Target: RNA 2',3'-cyclic phosphodiesterase from a Gammaproteobacteria bacterium.

Target sequence: MAASRARSVRGGAERERRRRVFFALWPDEGTREALVRATQLAVERSAGRATPRANLHVTVAFLGAVSAAELARIRQISSPPAARFVLSIDTLGFRPRARLLWAAPGTVPPALLELESWLWSELAELGISRERRAYLPHVTLARRARHVSETLTLVRWPVAEFVLVESSPGARSSVYEILETWPLK

Starting minibinder sequence: MSEKLKELLKKLLEALDNSPMPEFVKDDFLDQNVDEIEDPDMTEEDVEELKRRLDKAVKENEQ

All structures and binding outcomes described here were computed rather than measured.

## Variant 1

With glutamine in place of Leu9 and glycine in place of Glu23, the binder was predicted to bind about as well as its parent, the starting design, which was retained. Gln9 still lay against target Arg97. Glycine gave up the salt bridge to target Arg144 and the pose shifted, at no evident net cost.

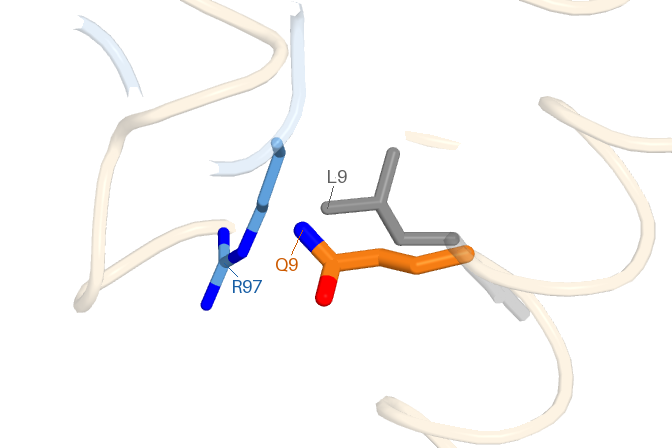
Glutamine (orange) in place of binder Leu9 (gray), with target Arg97 (blue). Each close-up shows one of several predicted models, with close polar atoms joined by dashes; only those that persist from model to model count as bonds in the text.

## Variant 2

Glutamate in place of Asp31, with aspartate in place of Glu38, was predicted to boost binding, and this variant became the parent. In binder helix 2, Glu31 kept the salt bridge to target Arg143 and the hydrogen bond to Thr140, but lost the one to His138. Asp38 preserved the hydrogen bonds to the target backbone at Arg97 and Ala98. The contacts did not explain the gain.

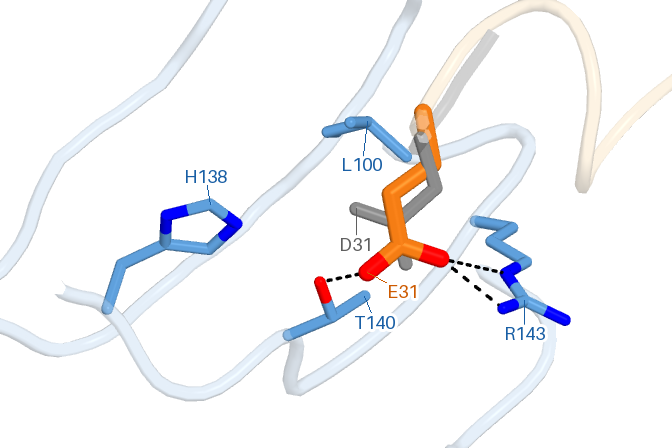
Glutamate in place of Asp31, with target Leu100, His138, Thr140 and Arg143.

## Variant 3

Valine in place of Leu30 and threonine in place of Glu31 gave a design far inferior by the score. No reliable pose emerged. The parent's Leu30 had rested on target Ala98 and its Glu31 had paired with target Arg143. Losing that charge may have mattered, as may putting two β-branched residues in a helix.

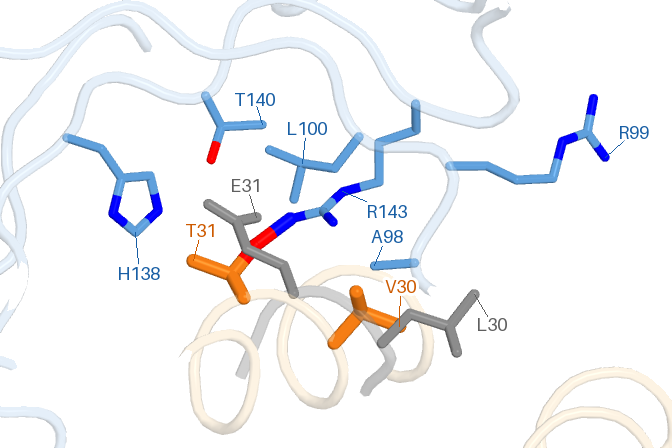
Valine in place of Leu30 and threonine in place of Glu31, with target Ala98, Leu100, Thr140 and Arg143.

## Variant 4

Glutamine in place of Phe24, tryptophan in place of Gln32 and glutamine in place of Asp46 left predicted binding about level, and were not adopted. Gln24 only grazed the target's Pro169–Ser174 segment, the salt bridge from position 46 to target Arg133 disappeared, and the pose shifted. Trp32 reached target Arg20 as well as Phe62, possibly compensating.

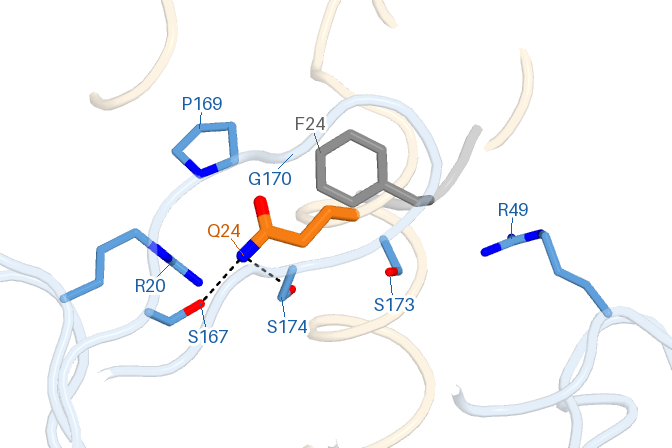
Glutamine in place of Phe24, with target Pro169, Ser173 and Ser174.

## Variant 5

Methionine in place of Glu23 and asparagine in place of Asp46 made little difference by the score, so the parent stood. Met23 lay against target Arg144 without the former charge pairing, and Asn46 let go of target Arg133. Neither salt bridge appeared essential in this parent.

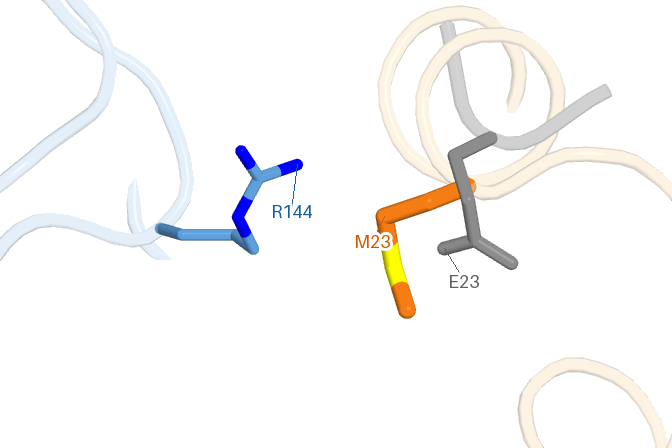
Methionine in place of Glu23, with target Arg144.

## Variant 6

A design with valine in place of Phe24 and glycine in place of Asp35 was predicted to bind better and became the parent. The smaller Val24 still met target Arg172, Ser173 and Ser174, but not Pro169. Gly35 surrendered a salt bridge to target Arg95. These losses offered no clear reason for the improvement, and neither mutation was tested alone.

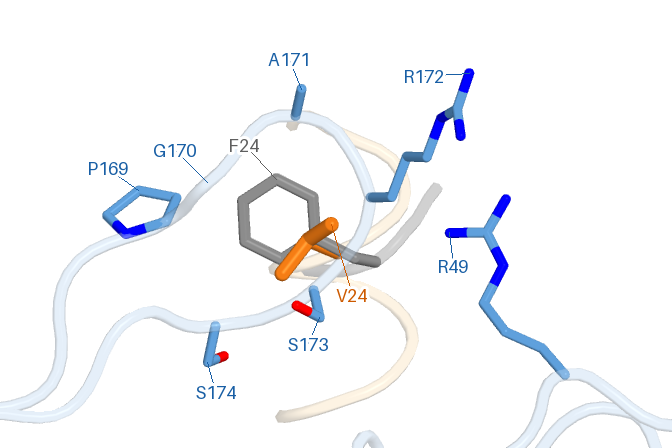
Valine in place of Phe24, with target Pro169 through Ser174.

## Variant 7

Leucine in place of Val24 was predicted to diminish binding sharply. Of valine's target partners, leucine kept only Ser173, and binder Asp28 lost its hydrogen bond to target Ser174. Since both side chains are hydrophobic and the larger phenylalanine had been tolerated, shape probably mattered more than size alone.

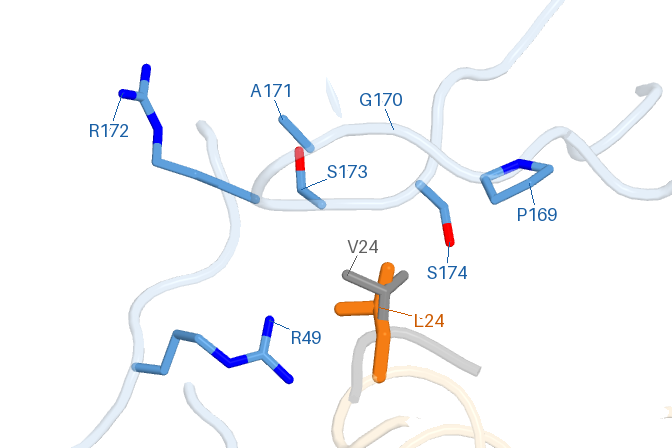
Leucine in place of Val24, with target Arg172, Ser173 and Ser174.

## Variant 8

Alanine in place of Gln32, together with glutamate in place of Asp38, was inferior by the score. Ala32 scarcely reached target Phe62, the backbone hydrogen bond to target Arg132 was lost, and binder Val34 left target Trp102. Glu38 made the same contacts as aspartate, which suggested, without proving, that the cost arose at position 32.

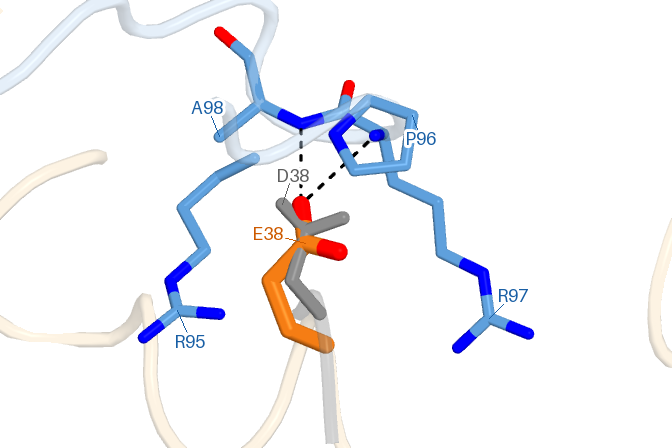
Glutamate in place of Asp38, with target Arg95 through Ala98.

## Variant 9

With threonine in place of Arg53 and aspartate in place of Glu60, the design was predicted to bind much worse. In binder helix 3, Arg53 had hydrogen-bonded to the backbone of target Glu131, and Glu60 had paired with target Arg20. Neither shorter replacement held a steady contact, suggesting that reach mattered even where charge was preserved.

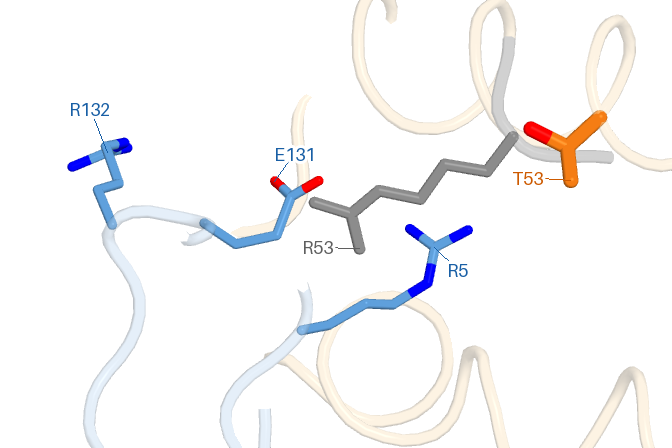
Threonine in place of Arg53, with target Arg5, Glu131 and Arg132.

## Variant 10

Alanine in place of Val24 and aspartate in place of Glu36 were predicted to diminish binding greatly. Ala24 traded target Arg172 for Pro169, while the shorter Asp36 lost a hydrogen bond to the backbone of target Arg133. Binder Glu31 also ceased to rest against target Leu100 and Thr140, and new salt bridges elsewhere evidently did not compensate.

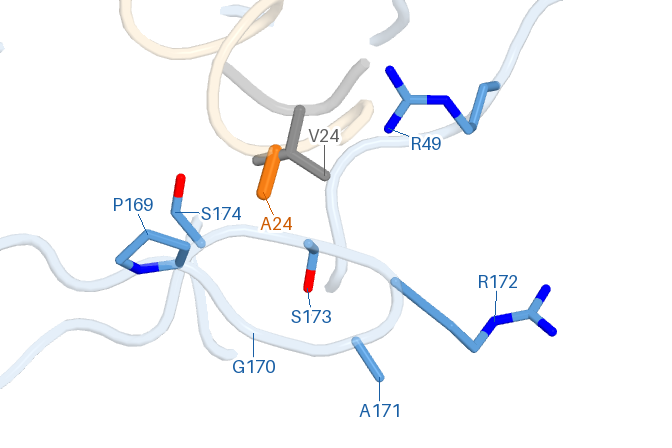
Alanine in place of Val24, with target Pro169 through Ser174.

## Variant 11

Tyrosine in place of Leu9, isoleucine in place of Val24 and isoleucine in place of Glu36 were together far inferior by the score. Tyr9 only brushed target Arg97. Ile24 gained target Pro169 but lost Arg172 and Ser174, and Ile36 stayed against target Arg133 without glutamate's hydrogen bond. Any of these changes could have contributed.

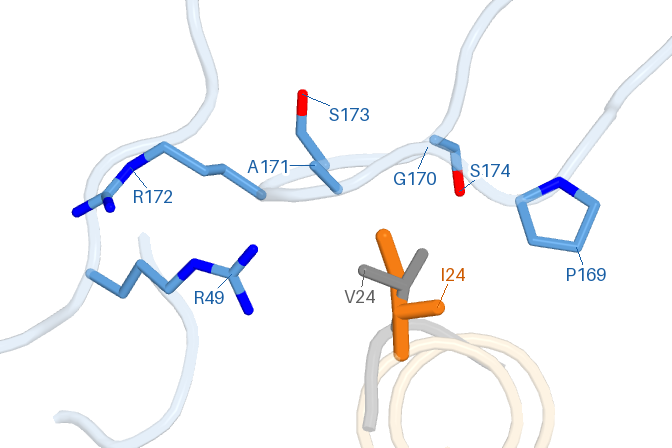
Isoleucine in place of Val24, with target Pro169 through Ser174.

## Variant 12

Glutamate in place of Asp17, isoleucine in place of Glu36 and glutamate in place of Lys59 were predicted to boost binding, and all were carried forward. Glu17 just reached target Arg144, Ile36 again lay against target Arg133, and position 59 still made no steady contact. Binder Arg53 formed a salt bridge with target Glu131 and escaped the like charge of Arg132. That rearrangement had also occurred in variant 11, whose loss therefore more likely came from positions 9 or 24.

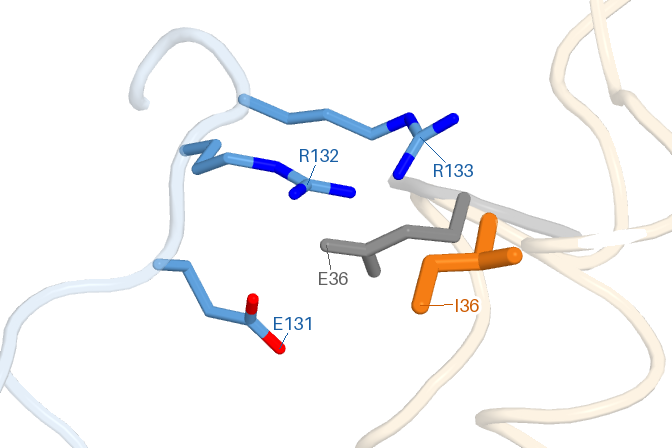
Isoleucine in place of Glu36, with target Glu131, Arg132 and Arg133.

## Variant 13

Glutamate in place of Asp27, serine in place of Ile36 and asparagine in place of Asp46 produced a design predicted to bind far worse. Glu27 kept the salt bridges to target Arg49 and Arg144. However, Ser36 lost touch with target Arg133, and neutral Asn46 forfeited salt bridges to target Arg132 and Arg133. Asn46 had been tolerated in variant 5, so loosening both holds on this loop together may have been the problem.

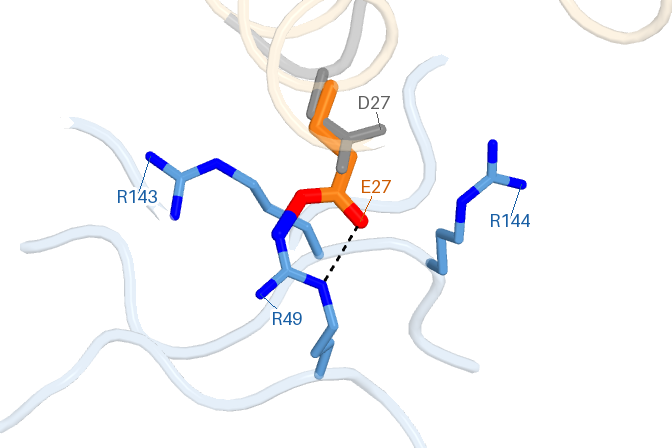
Glutamate in place of Asp27, with target Arg49, Arg143 and Arg144.

## Variant 14

Serine in place of Asp38 and arginine in place of Met42 were predicted to diminish binding severely. Ser38 lost the hydrogen bonds to the target backbone at Arg97 and Ala98, and neighboring helix 2 contacts also lapsed. In the binder loop, where methionine had grazed target Arg97, Arg42 brought a positive charge close to it, probably adding repulsion.

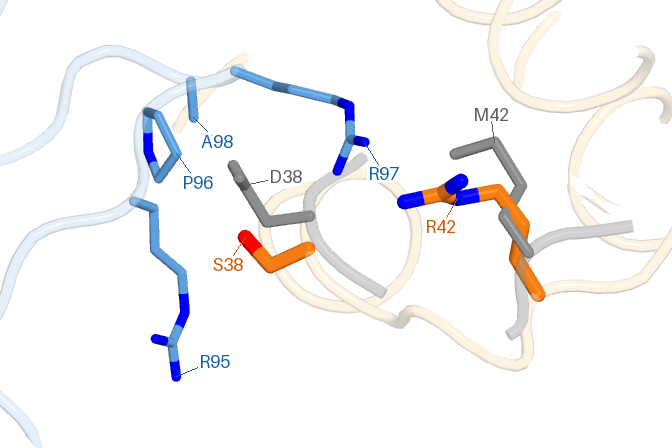
Serine in place of Asp38 and arginine in place of Met42, with target Arg95 through Ala98.

## Variant 15

Isoleucine in place of Leu9 was superior by the score and was carried forward. Like leucine, Ile9 lay against target Arg97, and binder Leu13, a turn along helix 1, now joined it. The altered branching may have seated this helix better against the arginine's hydrocarbon stem.

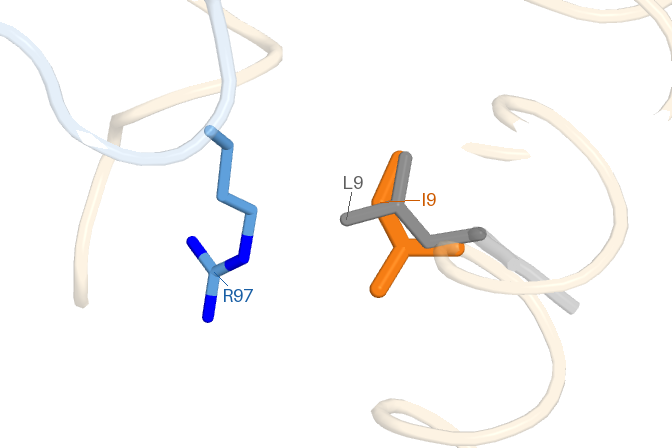
Isoleucine in place of Leu9, with target Arg97.

## Variant 16

With histidine in place of Leu30 and leucine in place of Glu31, the binder was predicted to bind much worse. It adopted a different pose, with His30 touching target Leu100 as well as Ala98, and Leu31 lying against target Leu136. Leucine could not reproduce glutamate's polar bonds to target Thr140 and Arg143. As in variant 3, this suggested that the acid anchored the pose, although position 30 changed both times.

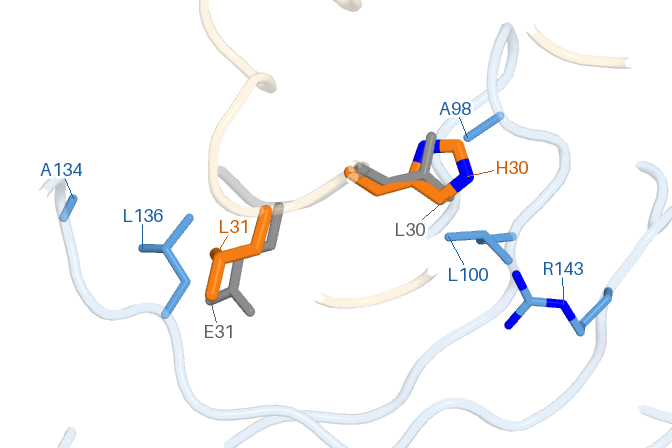
Histidine in place of Leu30 and leucine in place of Glu31, with the parent overlaid on the new pose beside target Ala98, Leu100, Leu136 and Arg143.

## Variant 17

Glycine in place of Glu17 left predicted binding essentially unchanged, and the parent was kept. Glu17 had by now formed a salt bridge with target Arg144, whereas glycine made no steady contact. The bridge seemed dispensable, perhaps because binder Glu23 and Asp27 also paired with that arginine.

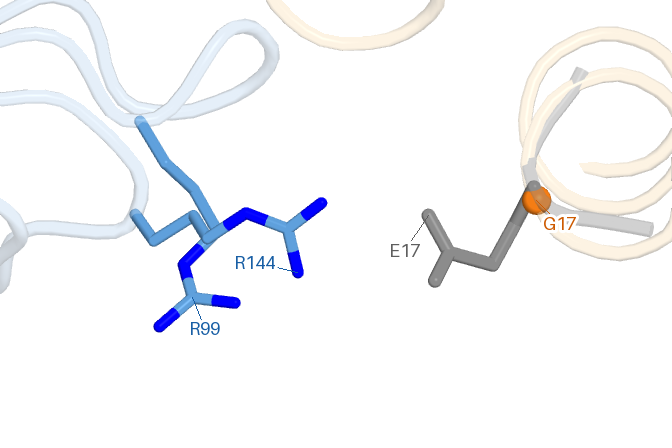
Glycine in place of Glu17, with target Arg99 and Arg144.

## The final design

Variant 15 was the best overall and was predicted to bind far better than the starting design, with a confidently modelled interface. Its mutated residues were Ile9, Glu17, Val24, Glu31, Gly35, Ile36, Asp38 and Glu59.

Final sequence: MSEKLKELIKKLLEALENSPMPEVVKDDFLEQNVGIIDDPDMTEEDVEELKRRLDKAVEENEQ

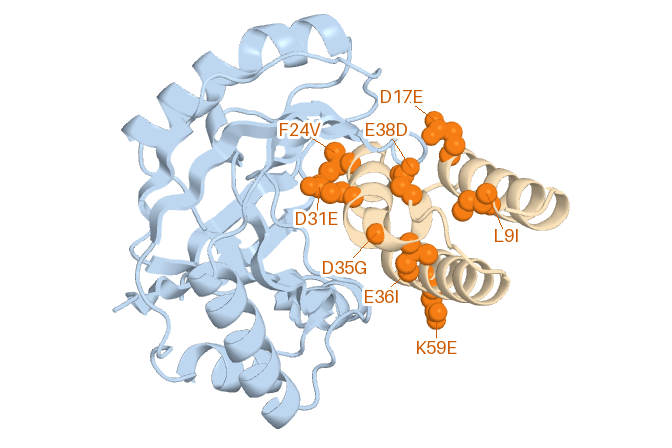
The final complex, with the target pale blue, the binder pale orange and side chains that differ from the start as orange spheres.

## What the predictions favored

Against this arginine-rich surface, the predictions favored a binder whose helix 2 mixed acids with hydrophobic side chains. Glu31 engaged target Thr140 and Arg143, Asp38 held the target backbone at Arg97 and Ala98, and Asp27 paired with target Arg49 and Arg144. Between them, binder Leu30 and Val34 covered the patch around target Ala98, and Gln32 met target Phe62. Valine suited binder position 24, and isoleucine suited positions 9 and 36. From helix 3, the long, positive Arg53 reached target Glu131.

The predictions disfavored leucine at binder position 24 and, with other mutations alongside, alanine or isoleucine there. Also disfavored were combinations that removed the acid at 31 or 38, shortened residues 32, 53 or 60, released the target's Arg133 loop, or set a positive charge beside target Arg97. The binder's salt bridges from positions 17 and 23 appeared expendable, suggesting that the placement of acids mattered more than their number.